Tuning a nanobody against an AMP-binding enzyme C-terminal domain

A phenylalanine on a beta strand is the landmark of this site, with all three of the nanobody's CDR loops reaching it. The target is an AMP-binding enzyme C-terminal domain-containing protein from a Desulfobacteraceae bacterium. All structures and binding effects here are computed, not measured in a lab.

Target sequence: MKITGRLKDVIVRDGAEIYPTELEEVLYKLPEISEVQVFGFPHPERGQEIAAWIKVKEGAKLSLERVAEFAGEEMDKEIEPRYFKFVSEFPMTRSGKVQKFKLAEMAQKEYLEG

Starting nanobody: QVQLQESGGGLVQAGGSLRLSCAASGNTSGNYDYGWYRQAPGKERELVASISSGGRTNYADSVKGRFTISRDNAKNTVYLQMNSLKPEDTAVYYCAAREGVYYLDGFRRPGKYDYWGQGTQVTVSS

Folding the sequences together gives this model.
């Protein structure tokens, strides 16, 4: 069993420790989601902020407003993401792993600079 | 990657109407936000209207009540209906797109659009 990646991925927002995989598991309850990545990105006031970027299954209908509403129903407000985005593809390494560092850089720019 | 092509621009009398179209092609399977921007000579490009992937619209104060943005997802086309046109509406109009975003914090950031059309000229004569 390998669990070291969870410790590396912990998000600290307003002093609260948030584990992305727990949020991803909740969001995967929505059947329209093909893939979701929850991650933290630097935020000038909160330490980090939380993004959920979502790939929808081919042909499925799902609004980001519905995703955010579902998150608010299923998660404590202290851990729910504030930035939701559709993606067609996630950035991958040649080995097929998602580059969360690149996601965080993109999210920081988009959320803060806008 | 999505590609955008505007059409429908032209010369029109003040008080008249035009309908701009923006056809999206390429990788259009994602859910996109669209915006119409305009740029008059010597001025900065400004957002005129936007429509989110979920259908929510926003308008610049200068065009509220006169312009309407809409989308037809089956045709991958976005429209800007421009009524009661004024000479100050003269500009190059650009269609822009980004993969859809939603910010729960209540702020409406202008957002950055990644995909842009070539633009279509609208000229309103007095």
């Amino acid at each position: 069993m390998k669990i070291t990646g969870r410790l590396k991925d912990v998000i600290v927002r307003d002093g609260a420790e948030i584990y992305p995989t727990e949020l991803e598991e909740v969001l995967y309850k929505l059947p329209e989601i093909s893939e979701v990545q929850v991650f933290g990105f630097p935020h000038p006031e909160r330490g980090q902020e939380i993004a959920a970027w979502i790939k929808v299954k081919e042909g499925a209908k799902l609004s980001l407003e519905r995703v955010a509403e579902f998150a608010g129903e299923e998660m404590d407000k202290e851990i729910e993401p504030r930035y939701f985005k559709f993606v067609s593809e996630f950035p991958m390494t040649r080995s097929g792993k998602v580059q969360k560092f690149k996601l965080a850089e993109m999210a920081q720019k988009e959320y803060l600079e806008g | 990657q999505v590609q955008l092509q505007e059409s429908g621009g032209g010369l029109v009398q003040a008080g008249g109407s035009l309908r701009l179209s923006c056809a999206a092609s390429g990788n259009t399977s994602g859910n996109y936000d669209y915006g119409w921007y305009r740029q008059a000579p010597g001025k900065e490009r400004e957002l005129v209207a936007s429509i989110s992937s979920g259908g929510r619209t926003n308008y610049a104060d200068s065009v509220k009540g006169r312009f309407t943005i809409s989308r037809d997802n089956a045709k991958n086309t976005v429209y800007l209906q421009m009524n009661s046109l004024k000479p100050e509406d003269t500009a190059v109009y650009y269609c822009a797109a980004r993969e859809g975003v939603y910010y729960l914090d209540g702020f409406r950031r202008p957002g950055k659009y990644d995909y842009w059309g070539q633009g279509t000229q609208v000229t309103v004569s007095s």

Numbering runs sequentially along each chain, with no antibody scheme. At the start, the binder's Asn31 (CDR1) and Ser53 (CDR2) rest against that phenylalanine, target Phe86. CDR3 runs alongside, with Gly100, Tyr102 and Leu104 pairing backbone to backbone with target Phe86, Phe84 and Arg82. Each variant is built on the running best, initially this design.

The first mutation is S53D, in CDR2. Next to the running best, this variant is predicted to bind worse. Asp keeps the serine's contact with target Phe86 and adds a hydrogen bond to the Leu64 backbone. That may not repay the cost of putting a negative charge beside an aromatic ring and near target Glu65.

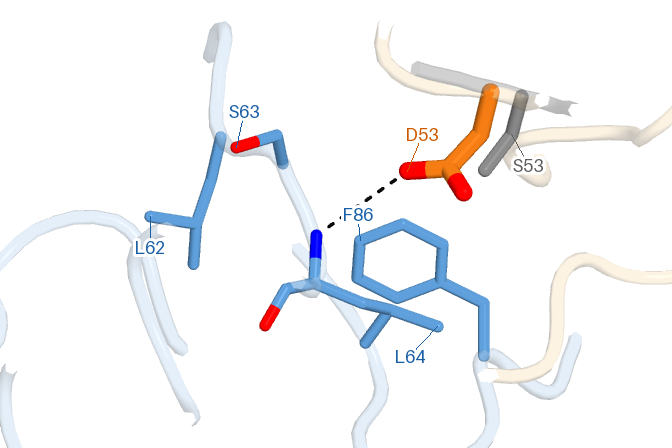
S53D with target Leu62, Ser63, Leu64 and Phe86, showing the old side chain in gray, the new one in orange and target residues in blue. Here and below, any dashes link polar atoms that lie close in one sampled model; the text goes by what most predictions agree on, which may be fewer bonds.

Next comes its neighbor, S52K. Benchmarked against the running best, it ranks far lower for predicted binding. Ser52 only grazes target Glu65, and although lysine could in principle pair with that acid, the variant has no reliable modelled position on the target. The long side chain may simply not fit.

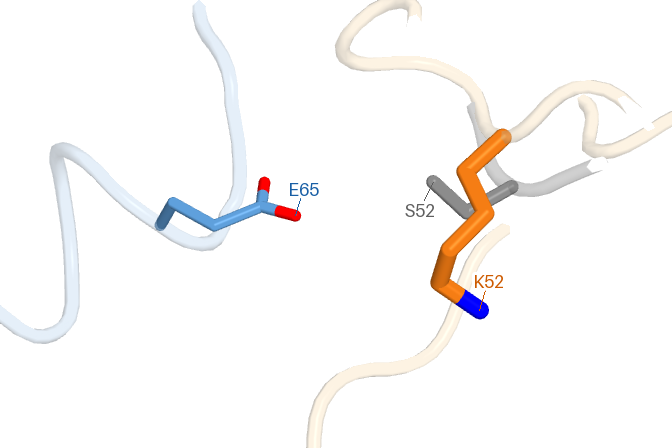
S52K with target Glu65.

With E99I and G100L in CDR3, the model suggests much weaker binding. No trustworthy pose emerges. Glu99 normally lies against target Val87 and hydrogen bonds to Ser88, which an isoleucine side chain cannot do, while leucine adds bulk where Gly100 meets the Phe86 backbone. Either could be responsible.

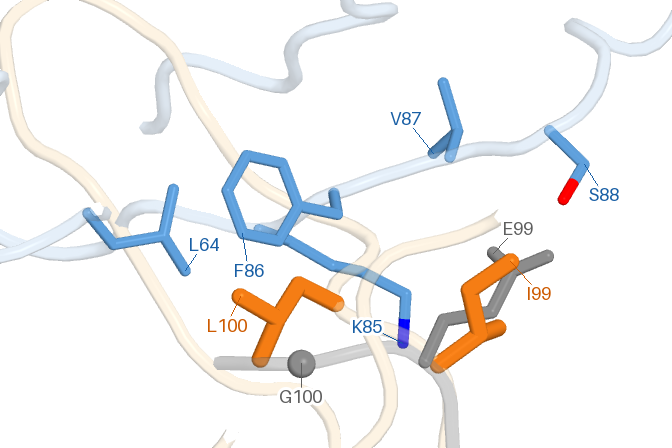
E99I and G100L laid onto the earlier design's pose, with target Leu64 and Lys85 through Ser88.

Further along CDR3 are R109I and P110H. Next to the running best, this variant is expected to bind far worse. Arg109 and Pro110 merely brush target Tyr111 and Gly114, so their contacts don't explain why the pose becomes uncertain. Losing the proline might alter the loop's shape.

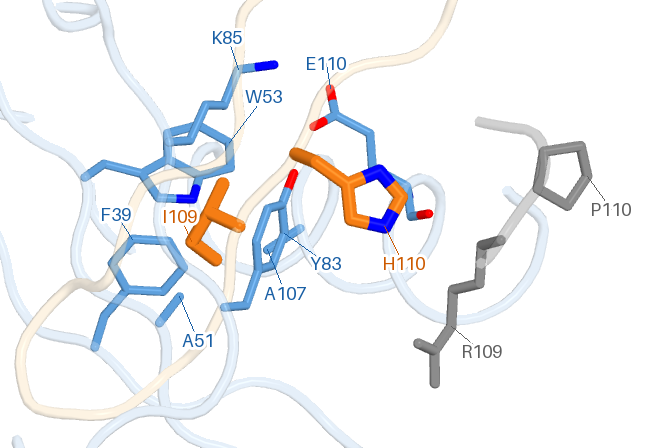
R109I and P110H laid onto the earlier design's pose, with target residues including Tyr83, Lys85 and Glu110.

S53I in CDR2 with L104I in CDR3 ranks far below the running best for predicted binding. Again the model cannot place the binder with confidence. The pair removes a hydroxyl beside target Phe86 and moves a side-chain branch closer to the backbone where Leu104 meets Glu80 and Arg82. Their effects can't be separated here.

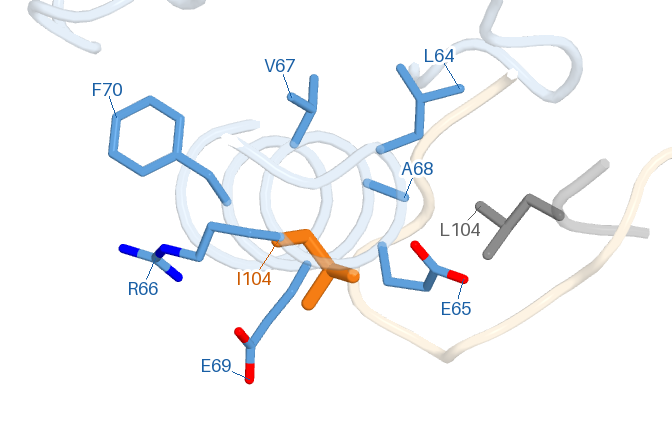
L104I laid onto the earlier design's pose, with target Leu64 through Phe70.

With N31E in CDR1 and Y102P in CDR3, the binder is likely to bind much worse, according to the model, and its pose is unresolved. Tyr102 normally nestles among target Leu64, Glu65, Ala68 and Phe84. Proline has neither its ring nor a backbone NH for strand pairing, making it a natural suspect, though Glu31 also brings a charge to the spot beside Phe86.

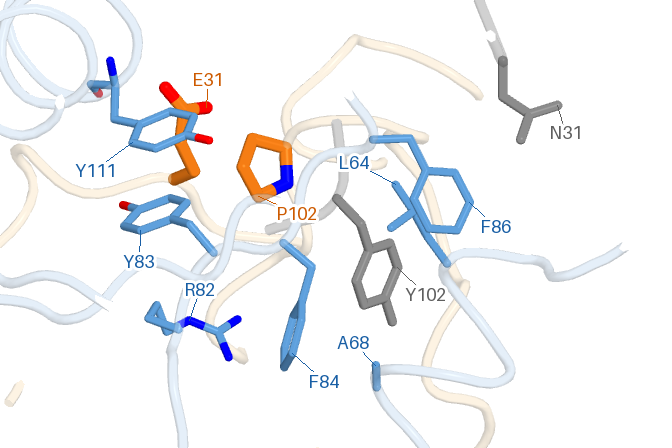
Y102P and N31E with target residues including Leu64, Ala68, Phe84 and Phe86.

The next variant combines S53T in CDR2 and R109P in CDR3. Set beside the running best, it is predicted to bind better, and both mutations carry forward. Thr53 keeps target Phe86, adds contact with Ser63, and hydrogen bonds to Glu65 and the Leu64 backbone. The binder's Gly54 backbone also bonds to Glu65. Pro109 gives up the arginine's light touch on Tyr111 and makes no lasting contact. Threonine's mix of methyl and hydroxyl seems well suited here, but proline could contribute by stiffening CDR3.

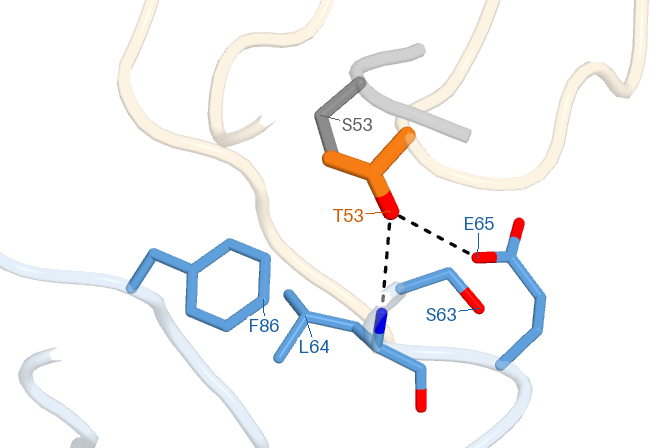
S53T with target Ser63, Leu64, Glu65 and Phe86.

L104I with R108K, both in CDR3, ranks lower than the new running best for computed binding. Ile104 retains the backbone pairing and side-chain contact with target Arg82 but trades Glu80 for Phe84. Arg108 had been lying against target Tyr111 and bonding to its backbone, whereas lysine only skims Gly114. Even these conservative swaps rearrange the contacts, and either may carry the cost.

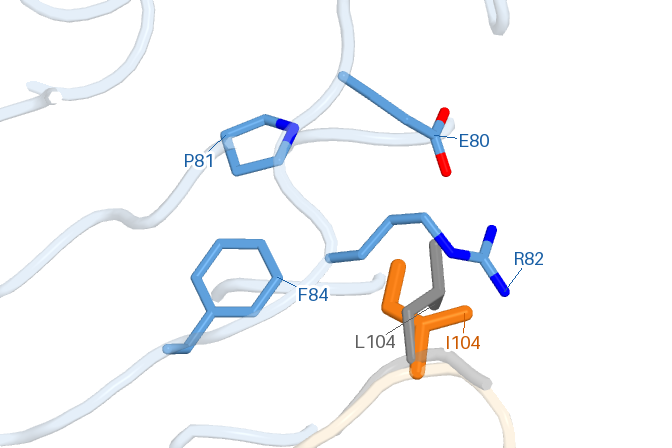
L104I with target Glu80, Pro81, Arg82 and Phe84.

With N27E in CDR1 and P109M in CDR3, the prediction points to weaker binding. Position 27 shifts from a glancing contact with target Glu58 to one with Ser88, and Met109 just reaches Gly114. Over in CDR2, Thr53 loses its hydrogen bond to target Glu65, which hints that peripheral mutations can unsettle the central contacts.

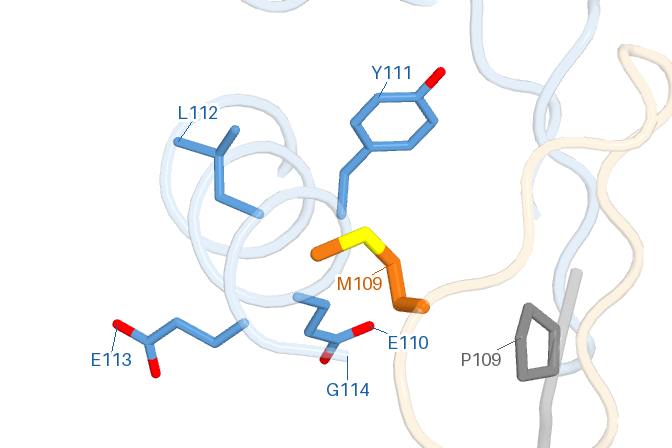
P109M with target Glu110 through Gly114, the old binder laid onto the new pose.

Now take T28N and N31T in CDR1, plus R108D in CDR3. Next to the running best, this variant is predicted to bind better, so all three are kept. Thr28 had no persistent contact, whereas Asn28 hydrogen bonds to the target's Lys57 backbone. Thr31 sits against Val56 and Phe86 as asparagine did, and its methyl may suit those nonpolar neighbors. Asp108 gives up the arginine's hold on target Tyr111, so that hold is evidently dispensable in this combination. No single mutation can claim the gain.

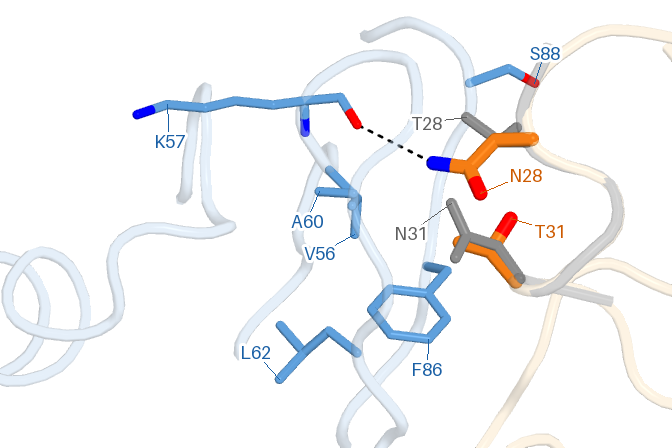
N31T and T28N with target Val56, Lys57, Ala60, Leu62, Phe86 and Ser88.

G100W, V101R and P109H, all in CDR3, together rank far lower than the running best for predicted binding. No dependable pose is found. Tryptophan probably crowds the pairing with target Phe86, and arginine puts a positive charge where Val101 touches Tyr83 and the positive Lys85. Histidine also replaces a proline that by now brushes Gly114.

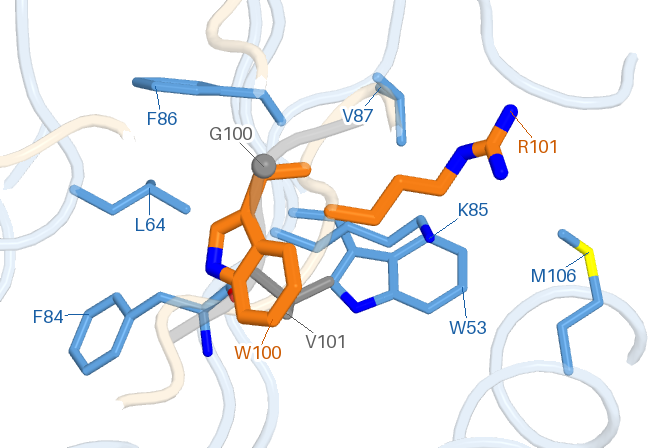
V101R and G100W laid onto the earlier design's pose, with target residues including Phe84, Lys85 and Phe86.

With G100L and G106P in CDR3, the model suggests far poorer binding and cannot settle on a pose. Gly106 only grazes target Arg82, but proline would restrict the loop there. Every variant replacing Gly100 has fared this way, suggesting little room beside target Phe86, although each had other mutations too.

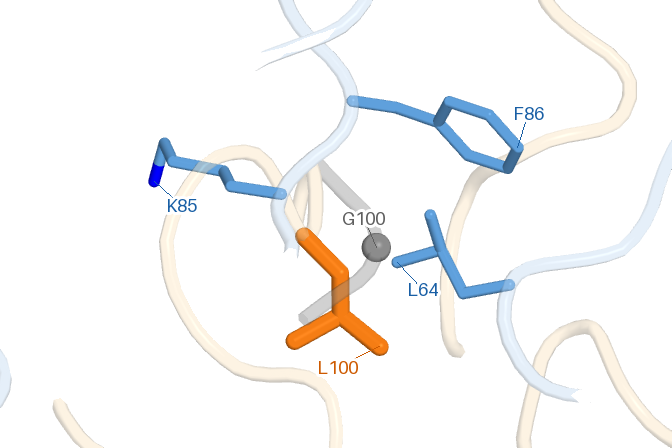
G100L laid onto the earlier design's pose, with target Leu64, Lys85 and Phe86.

Then comes T53I alone, in CDR2. Next to the running best, it is expected to bind far worse. Isoleucine still touches target Ser63 and Phe86, but the hydrogen bonds to Leu64 and Glu65 disappear, as does the link from the binder's Gly54 to Glu65. Both residues are beta-branched, so the missing hydroxyl, perhaps with the added bulk, is the likely cause.

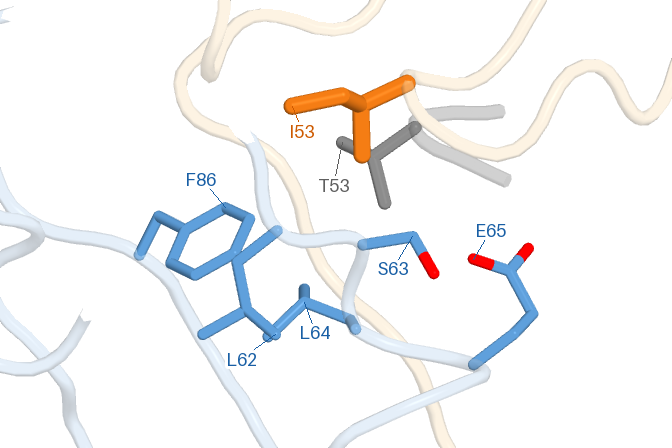
T53I with target Leu62 through Glu65 and Phe86.

G30S, in CDR1, ranks above the running best for predicted binding and is carried forward. Glycine made no regular contact, and serine only brushes target Ala60 and Lys61. The larger changes lie elsewhere: the binder's Asn28 bonds to the Val56 backbone, Asp105 forms a salt bridge with Arg82, and Pro110 settles against Gly114, while Val101 loses Lys85. Serine may work indirectly, steadying CDR1 and adjusting how the binder sits.

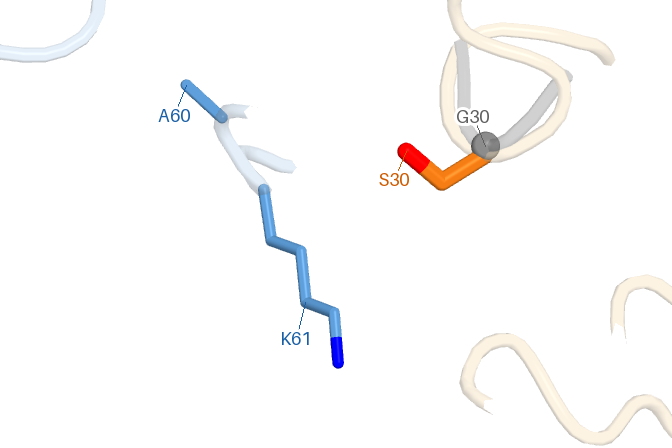
G30S with target Ala60 and Lys61.

With T53L in CDR2 and D105N in CDR3, the binder is modelled as binding much worse. Leucine keeps target Ser63 and Phe86 but, like isoleucine, loses the hydrogen bonds to Leu64 and Glu65. Neutral Asn105 reduces the Arg82 salt bridge to a faint contact. CDR1 loosens too, with Asn28 releasing the target's Val56 and Gly59 backbones and Thr31 leaving Val56. Both mutations plausibly contribute.

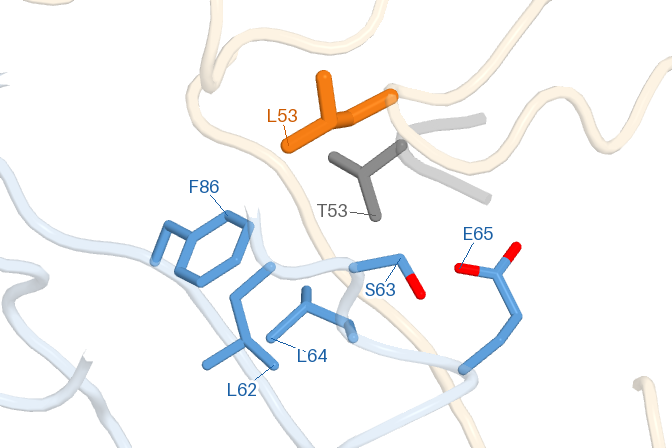
T53L with target Leu62 through Glu65 and Phe86.

L104R, in CDR3, is predicted to bind about as well as the running best, which stays unchanged. Arginine preserves leucine's contacts with target Arg82, turns the Glu80 contact into a salt bridge, and reaches Ala68, bonding to its backbone. Meanwhile the binder's Tyr103 loses a hydrogen bond to the Glu110 backbone. That loss, and the cost of taking a charge out of water, may cancel the gains.

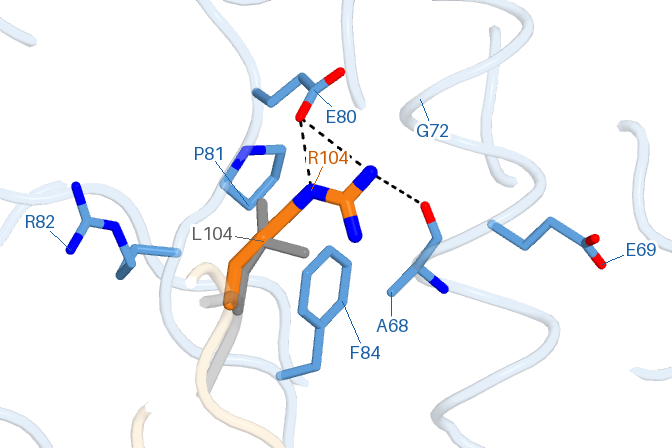
L104R with target residues including Ala68, Glu80, Arg82 and Phe84.

The best design overall is the G30S variant, which carries T28N, G30S, N31T, S53T, R108D and R109P. It is predicted to bind far better than the start, and its modelled interface is a confident one.

Final nanobody: QVQLQESGGGLVQAGGSLRLSCAASGNNSSTYDYGWYRQAPGKERELVASISTGGRTNYADSVKGRFTISRDNAKNTVYLQMNSLKPEDTAVYYCAAREGVYYLDGFDPPGKYDYWGQGTQVTVSS

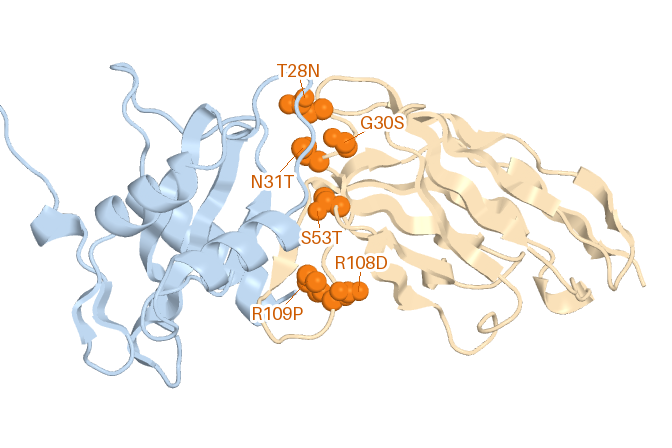
The final complex, with the target in pale blue, the binder in pale orange and side chains that differ from the start as orange spheres.

So what does this target want? The predictions favor keeping CDR3 paired along target Arg82 to Phe86, with glycine at binder position 100 and tyrosine at 102, against Leu64, Ala68 and Phe84. Around these, the best design retains Glu99 for target Ser88, Val101 and Tyr103 for Tyr83, and Asp105 for Arg82. Position 104 accepts leucine or arginine about equally.

In CDR2, the clearest preference is a small, neutral hydroxyl side chain at 53, with threonine in the best design. It helps surround target Glu65, which also bonds to the binder's Ser52, Gly54 and Arg56. In CDR1, the predictions favor serine at 30, alongside Asn28 for the target's backbone at Val56 and Gly59, and Thr31 against Val56 and Phe86.

They disfavor aspartate or a purely hydrophobic side chain at 53 and lysine at 52. Bulk at 100, proline at 102 and loss of Pro110 also look risky, though these were only tried in combination. An extra hydrogen bond or salt bridge does not by itself guarantee better predicted binding.